# Side-chain swaps in a minibinder against a Methylotenera adhesin E-like protein

The binder covers a β-sheet face of the surface-adhesin protein E-like domain-containing protein from Methylotenera. Aromatic and aliphatic side chains line this surface, alongside polar loops and a short stretch of helix.

Target sequence: MRKFIMIVLAVWSSLAQAEWTMIQTNDNGNMYIDFGSVQRTAGLVTVSTLSDYYVQQAKGELSSQWLELHDCKNKKFKALSIQYYADNMAKGAVLTTYRLPEAETGWSDVVPYSIGELKANVICSR

Starting minibinder, 66 residues: MEKEIRKLIKELQKKFGKGIAADYRENKLQGEHRVFIRKEETNDIIALVRGLTKKALIKAMKKKLQ

Folding the sequences together gives this model.
């Protein structure tokens, strides 16, 4: 009976974790995708991404987690939510949360030859 | 260019109306300058204006004001 309780706790912990895969690094930090969060519907892809900074940013954050919606066919994307964290890797206090725009507008073009294009290519190839 | 961005932020807030705030954020990791136009009460994003340089951001902000 006690052994089954320990097994249940281990399973619960696994279901709660994001698995961040680094896809880009530069002098300012690292960018990650949680590929386990990918959901695909009718040419649209939702996915969680993480920007993790080496240096505290102007508003006090060390990381930000984005829930992104990608239109892979038209090479557009938008943020559904953004959370800014006090610590690296989406840890610590949530400093600010931005939510999905009320208006239908909010799509951004994926800029060719940008870090955003690298991200979109990885997201849309899977 | 910061003075111009602050001026355009005030103009965007006025255009979008009561209860609207606009936040400038630089994302050095992605090399982007962004202005988040949001409902102040809920932080709902109404629009996102972006540019790879401050000059490009200013151009995009002026277009959004049209």
């Amino acid at each position: 009976m006690r052994k089954f309780i320990m097994i249940v706790l281990a399973v619960w912990s696994s279901l709660a974790q994001a698995e961040w895969t680094m896809i880009q690094t530069n002098d300012n930090g690292n960018m990650y995708i949680d590929f386990g969060s990918v959901q695909r519907t009718a040419g649209l892809v939702t996915v969680s991404t993480l920007s993790d900074y080496y240096v505290q940013q102007a508003k006090g954050e060390l990381s930000s987690q984005w829930l992104e919606l990608h239109d892979c066919k038209n090479k557009k994307f938008k943020a559904l939510s953004i959370q800014y964290y006090a610590d690296n890797m989406a840890k610590g206090a949530v400093l600010t949360t931005y939510r999905l725009p009320e208006a239908e507008t909010g799509w951004s073009d994926v800029v060719p030859y940008s870090i955003g294009e690298l991200k979109a290519n990885v997201i849309c190839s899977r | 260019m910061e003075k111009e961005i602050r001026k355009l932020i005030k103009e965007l807030q006025k255009k979008f109306g009561k209860g609207i705030a606009a936040d400038y954020r630089e994302n050095k990791l992605q090399g982007e300058h962004r202005v988040f136009i949001r409902k102040e009460e809920t932080n709902d994003i109404i629009a996102l204006v972006r540019g790879l340089t401050k000059k490009a951001l200013i151009k995009a902000m002026k277009k959004k004001l049209q």

All structures and binding outcomes here come from computation, and none has been measured. Each candidate is made from the parent, the best design so far.

## L29T

Swapping binder L29 for threonine is predicted to impair binding severely. This loop leucine rests against target G29, N30, M31, S51 and Y53, and the candidate has no reliable pose. Threonine is probably too short and polar for the patch.

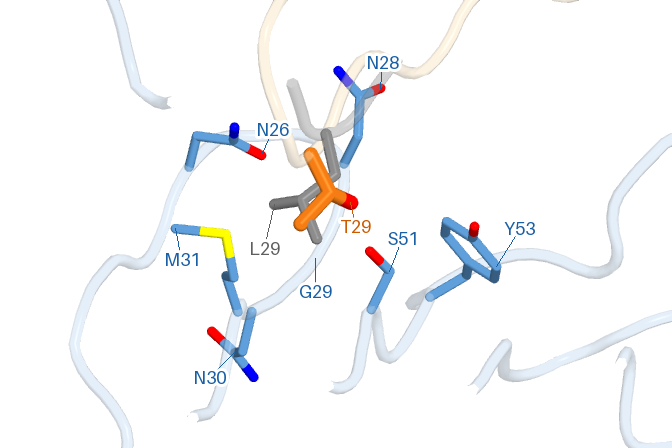
L29T beside target N26, M31, S51 and Y53, with the old side chain gray, the new one orange and target residues blue. Only one of the repeated predictions is pictured each time, with dashes for its possible hydrogen bonds; the text goes by what most predictions agree on, which may be fewer bonds.

## D23P, L29I, R34K

With D23P, L29I and R34K, predicted affinity falls sharply. In the parent's strands, D23 hydrogen-bonds to target Y98 and R34 lies against target W66; the candidate cannot be placed with confidence. Proline may disrupt its strand, but the three effects are inseparable.

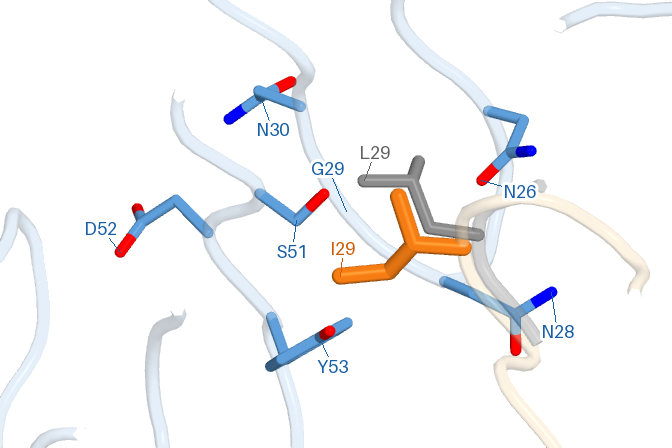
L29I overlaid on the parent's pose, near target N30, S51 and Y53.

## I45M

The modelled interface deteriorates with I45M. Binder loop residue I45 touches target Y98 and pairs backbones with target R99. Methionine leaves the pose uncertain, suggesting that hydrophobicity alone is insufficient here.

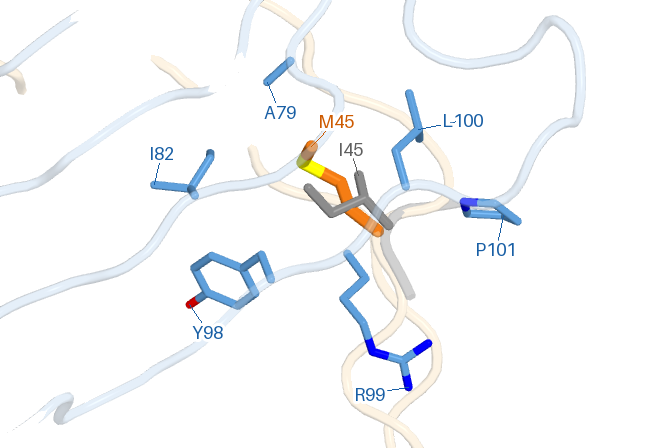
I45M among target I82, Y98, R99 and L100.

## N43E

N43E brings a large fall in predicted affinity. Binder loop residue N43 hydrogen-bonds to the backbones of target T97 and R99 and touches target Y98. No dependable pose remains, perhaps because the longer, charged glutamate suits this strand poorly.

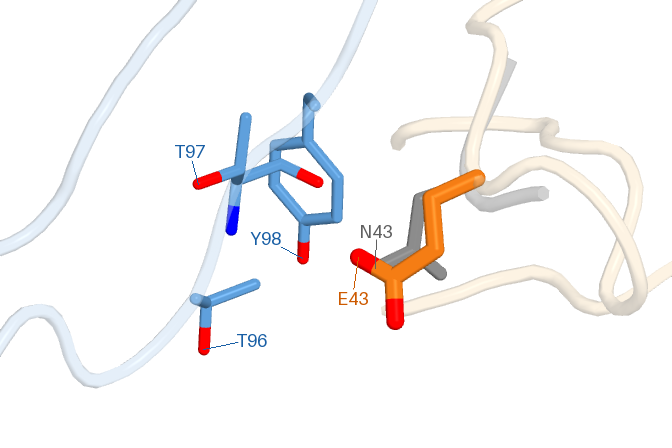
N43E overlaid on the parent's pose, beside target T96, T97 and Y98.

## E26K, R38E, L48V

Together, E26K, R38E and L48V are predicted to impair binding greatly. Binder E26 and L48 only graze the target, while R38 leans on target Y98. The charge reversal at 38 is therefore a suspect, though it is not isolated and the new pose is unresolved.

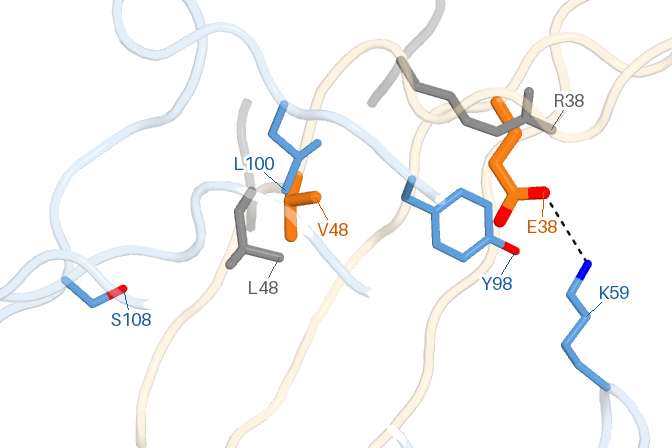
L48V and R38E with target K59, Y98, L100 and S108.

## I45E

Predicted affinity drops steeply with I45E. A carboxylate replaces the hydrocarbon against target Y98 and R99, and no convincing pose emerges. Partly burying a charge is a likely cost.

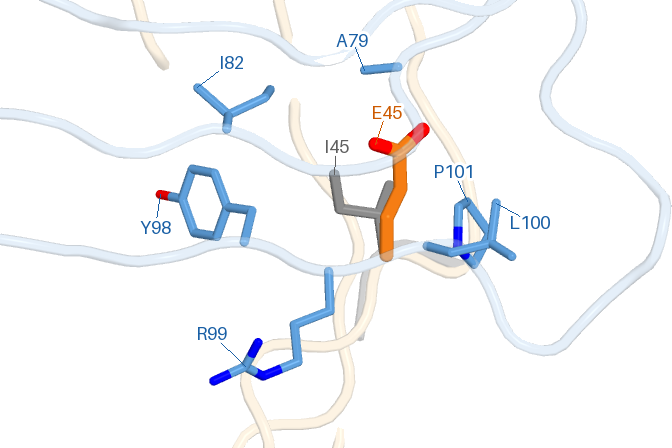
I45E overlaid on the parent's pose, near target I82, Y98 and R99.

## R25T, D44Y, I45W

The modelled interface deteriorates badly under R25T, D44Y and I45W. Binder R25, on the first strand, forms a salt bridge with target E61, which threonine cannot reproduce. Tryptophan may also crowd target Y98, but without a trustworthy pose both explanations are tentative.

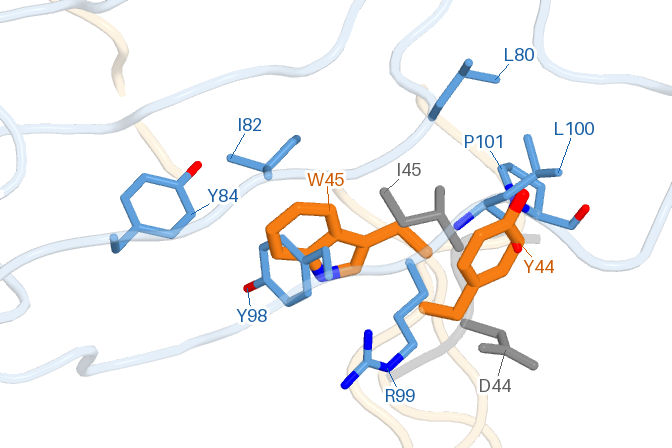
I45W and D44Y overlaid on the parent's pose, near target Y98, R99 and P101.

## F36L

F36L is predicted to improve binding greatly. On the binder's second strand, phenylalanine contacts target W66, I82 and Y98, whereas leucine keeps only Y98. Binder D23 trades its hydrogen bond to target Y98 for a salt bridge with target K59. Binder K28 and Q30 gain hydrogen bonds to target N26 and S51 respectively, while binder R25 loses some packing.

The smaller side chain may let the surrounding surfaces settle together. This candidate becomes the parent.

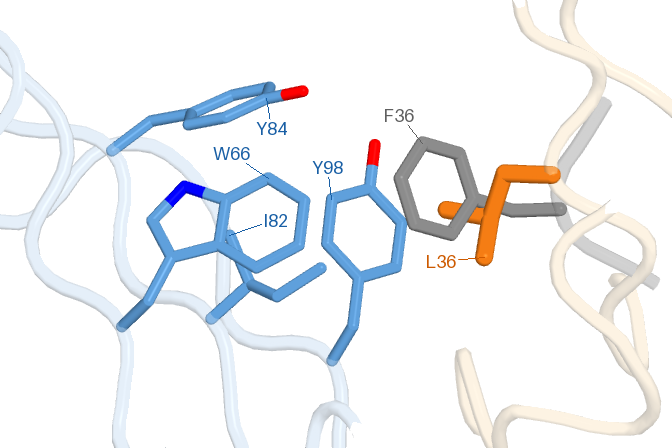
F36L facing target W66, I82, Y84 and Y98.

## N27F, D44F, L48Q

Combining N27F, D44F and L48Q sends predicted affinity far down. In the new parent, third-strand L48 sits against target W66 and F77, and D44 against target P101. Polar glutamine may suit those rings poorly, although the candidate gives no reliable contacts to check.

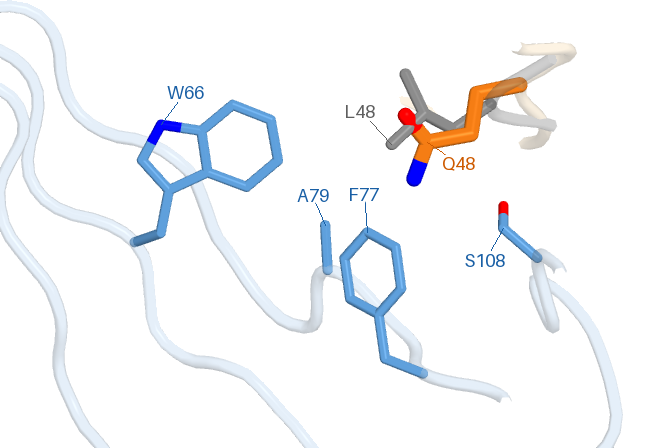
L48Q overlaid on the parent's pose, beside target W66, F77 and S108.

## K28T, Q30V, G51A

K28T, Q30V and G51A leave predicted affinity about level. Binder position 28 loses its contacts with target N26 and N28. Binder V30 leaves target M31 and S51 for packing and backbone hydrogen bonds with I115 and G116, while binder E32 engages target V111 and S114. Gains plausibly offset losses, and the parent stays.

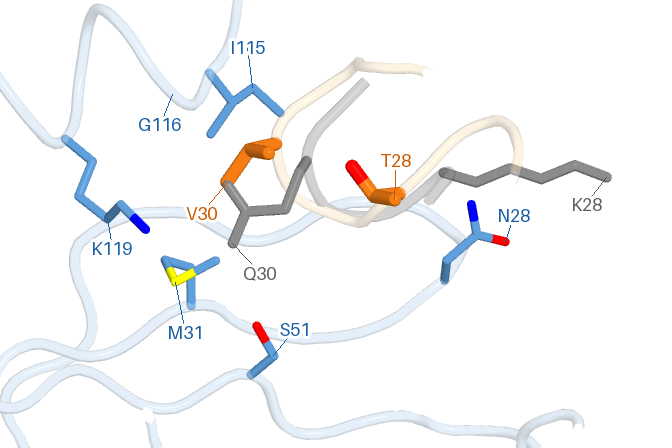
Q30V and K28T with target N28, M31, S51, I115 and G116.

## E32Y, D44A, I45F

E32Y, D44A and I45F are predicted to impair binding heavily. The parent's I45 now nestles among target A79, I82, Y98, R99 and L100. A phenyl ring may not fit there, but the pose is uncertain and the other swaps may contribute.

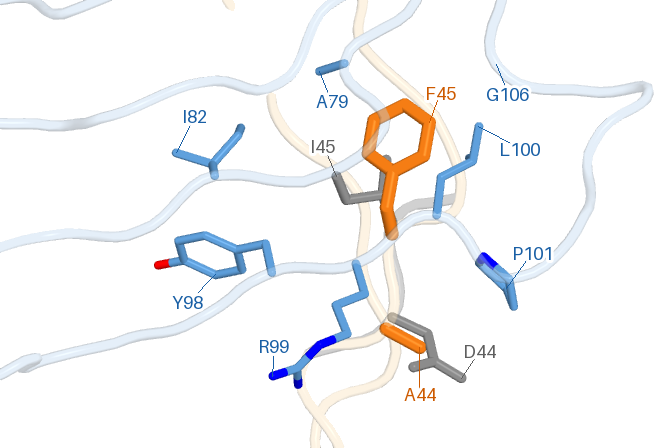
I45F and D44A overlaid on the parent's pose, near target A79, I82, Y98 and P101.

## Q30S

Predicted affinity falls with Q30S. In this binder loop, serine gives up target M31 and S51 for a backbone hydrogen bond to target I115. Binder E32 gains the same contacts as in the V30 candidate, but serine lacks valine's packing, which may explain the difference.

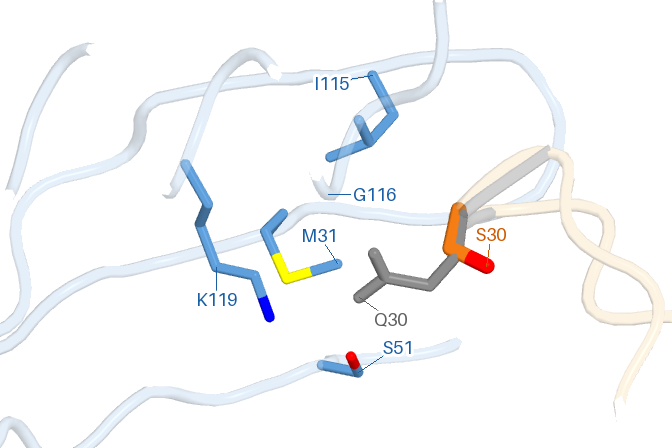
Q30S near target M31, S51 and I115.

## K28V, R38V, N43V

Under K28V, R38V and N43V, the modelled interface deteriorates sharply. Binder V38 and V43 still touch target Y98, and backbone pairing with target R99 survives. However, binder V28 disengages, and binder D23 and Q30 lose their bonds to target K59 and S51. Similar losses are tolerated in other candidates, so the contacts do not fully explain the drop.

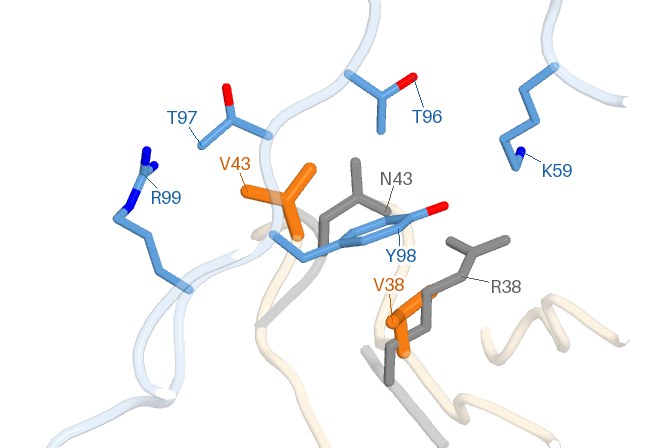
N43V and R38V beside target K59, T97, Y98 and R99.

## L29F, Q30F, I45V

A steep fall in predicted affinity follows L29F, Q30F and I45V. Two rings enter the binder loop by target S51, while valine shortens the side chain against target Y98. Crowding and lost packing are both plausible, but no pose is credible.

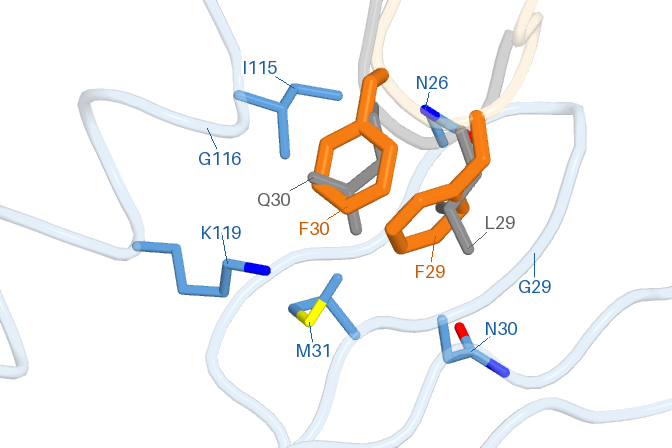
L29F and Q30F with target N26, N30, M31 and I115.

## R38Y

R38Y makes little difference to predicted binding. Tyrosine keeps the second strand's contact with target Y98 and replaces a like-charge approach to target K59 with a hydrogen bond. Binder D23 loses its salt bridge and binder Q30 its bond to target S51, possibly cancelling the benefit. The swap is not kept.

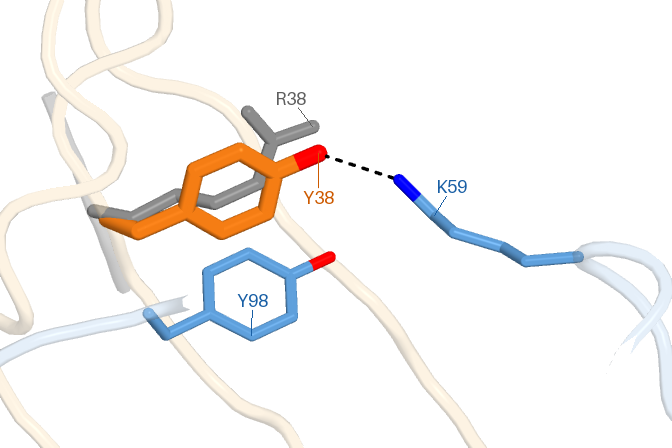
R38Y beside target K59 and Y98.

## N27K, N43W, I45V

N27K, N43W and I45V are predicted to impair binding severely. Both binder residues that pair with the backbone of target R99 change shape, and the candidate finds no reliable placement. Disturbing that pairing is one possible cause.

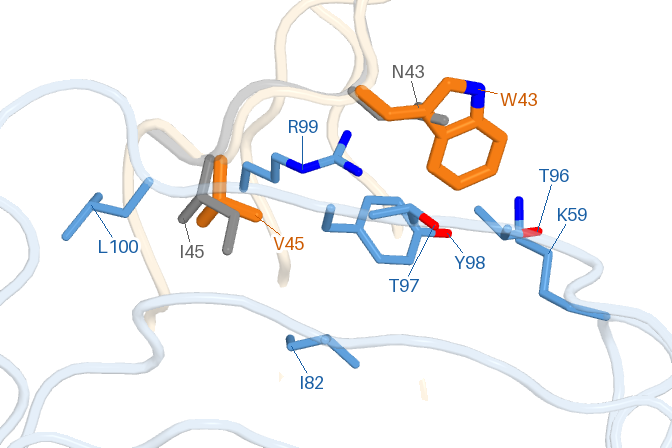
I45V and N43W overlaid on the parent's pose, along target T97, Y98, R99 and L100.

## G31K, R34Q, L52Y

With G31K, R34Q and L52Y, predicted affinity rises. Binder K31 lies against target I115, which glycine hardly reaches, and binder loop residue 52 moves from target V111 and S114 to Y113. Binder position 34 loses its hydrogen bond to target Y84, while binder R25 gains one. Binder E32 adds packing, though binder K28 and L48 lose contacts.

Fuller coverage around target Y113 and I115 may account for the gain, but no single swap can be credited. All three pass into the new parent.

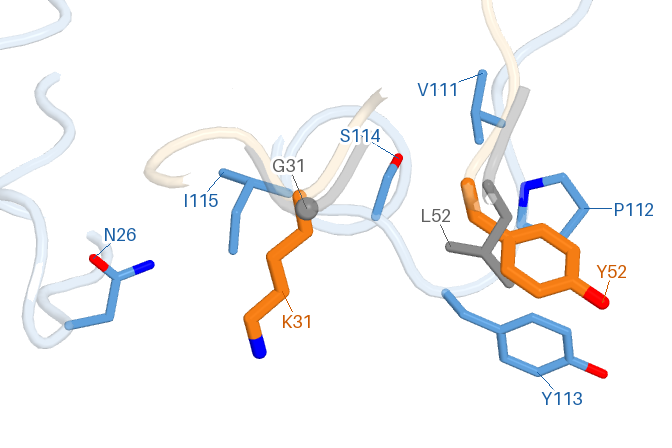
L52Y and G31K near target V111, Y113, S114 and I115.

## R50F

Predicted affinity holds roughly steady with R50F. On the binder's third strand, arginine hydrogen-bonds to target S108 and the D109 backbone. Phenylalanine loses those bonds, retains contact with target F77 and V111, and adds packing against target W66 and S108. The trade appears even, and the parent is retained.

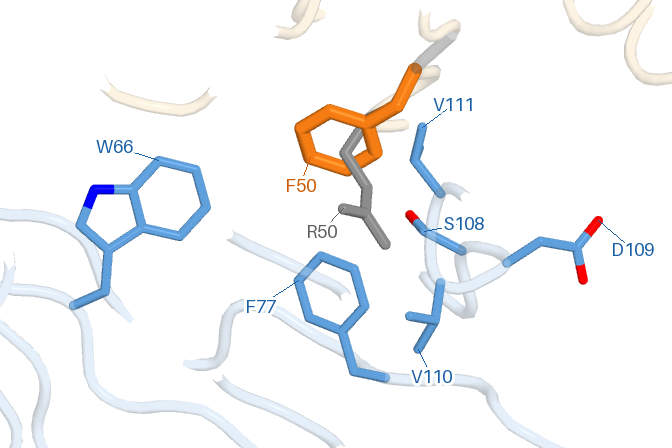
R50F among target W66, F77, S108, D109 and V111.

## The resulting design

The best design carries G31K, R34Q, F36L and L52Y. Its modelled interface is confident, and its predicted binding is far better than at the start.

Sequence: MEKEIRKLIKELQKKFGKGIAADYRENKLQKEHQVLIRKEETNDIIALVRGYTKKALIKAMKKKLQ

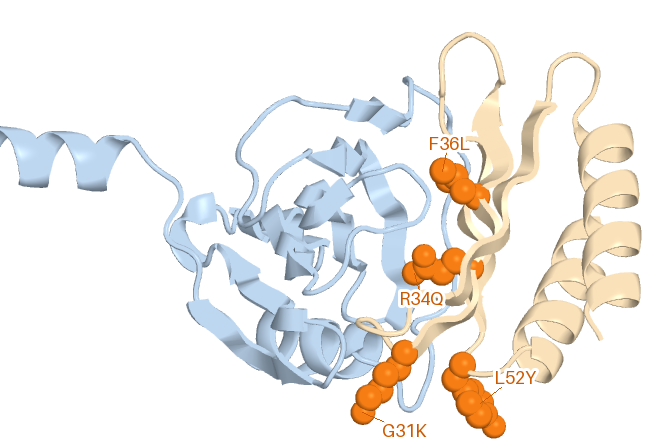
The whole final complex, with the target pale blue, the binder pale orange and side chains that differ from the start as orange spheres.

## What this target wants from a binder

The predictions favor aliphatic side chains of the right shape: binder L29 against target M31, S51 and Y53, and binder L36 and I45 around target Y98. Leucine over phenylalanine at 36 is the only gain traced to a single swap. Every candidate that replaces binder L29, N43 or I45 fares worse, though many carry other swaps too.

Around these anchors, the favored design pairs binder N43 and I45 with the backbone of target R99, bridges binder R25 to target E61, and covers the target's V111 to I115 stretch with binder K31, E32 and Y52. Binder position 30 prefers glutamine to serine, while 38 accepts arginine or tyrosine and 50 arginine or phenylalanine.

The predictions argue against a small polar residue at binder position 29, glutamate at 43 or 45, and methionine at 45. Aromatic bulk at those three positions also looks unfavorable, although it appears only in combined swaps.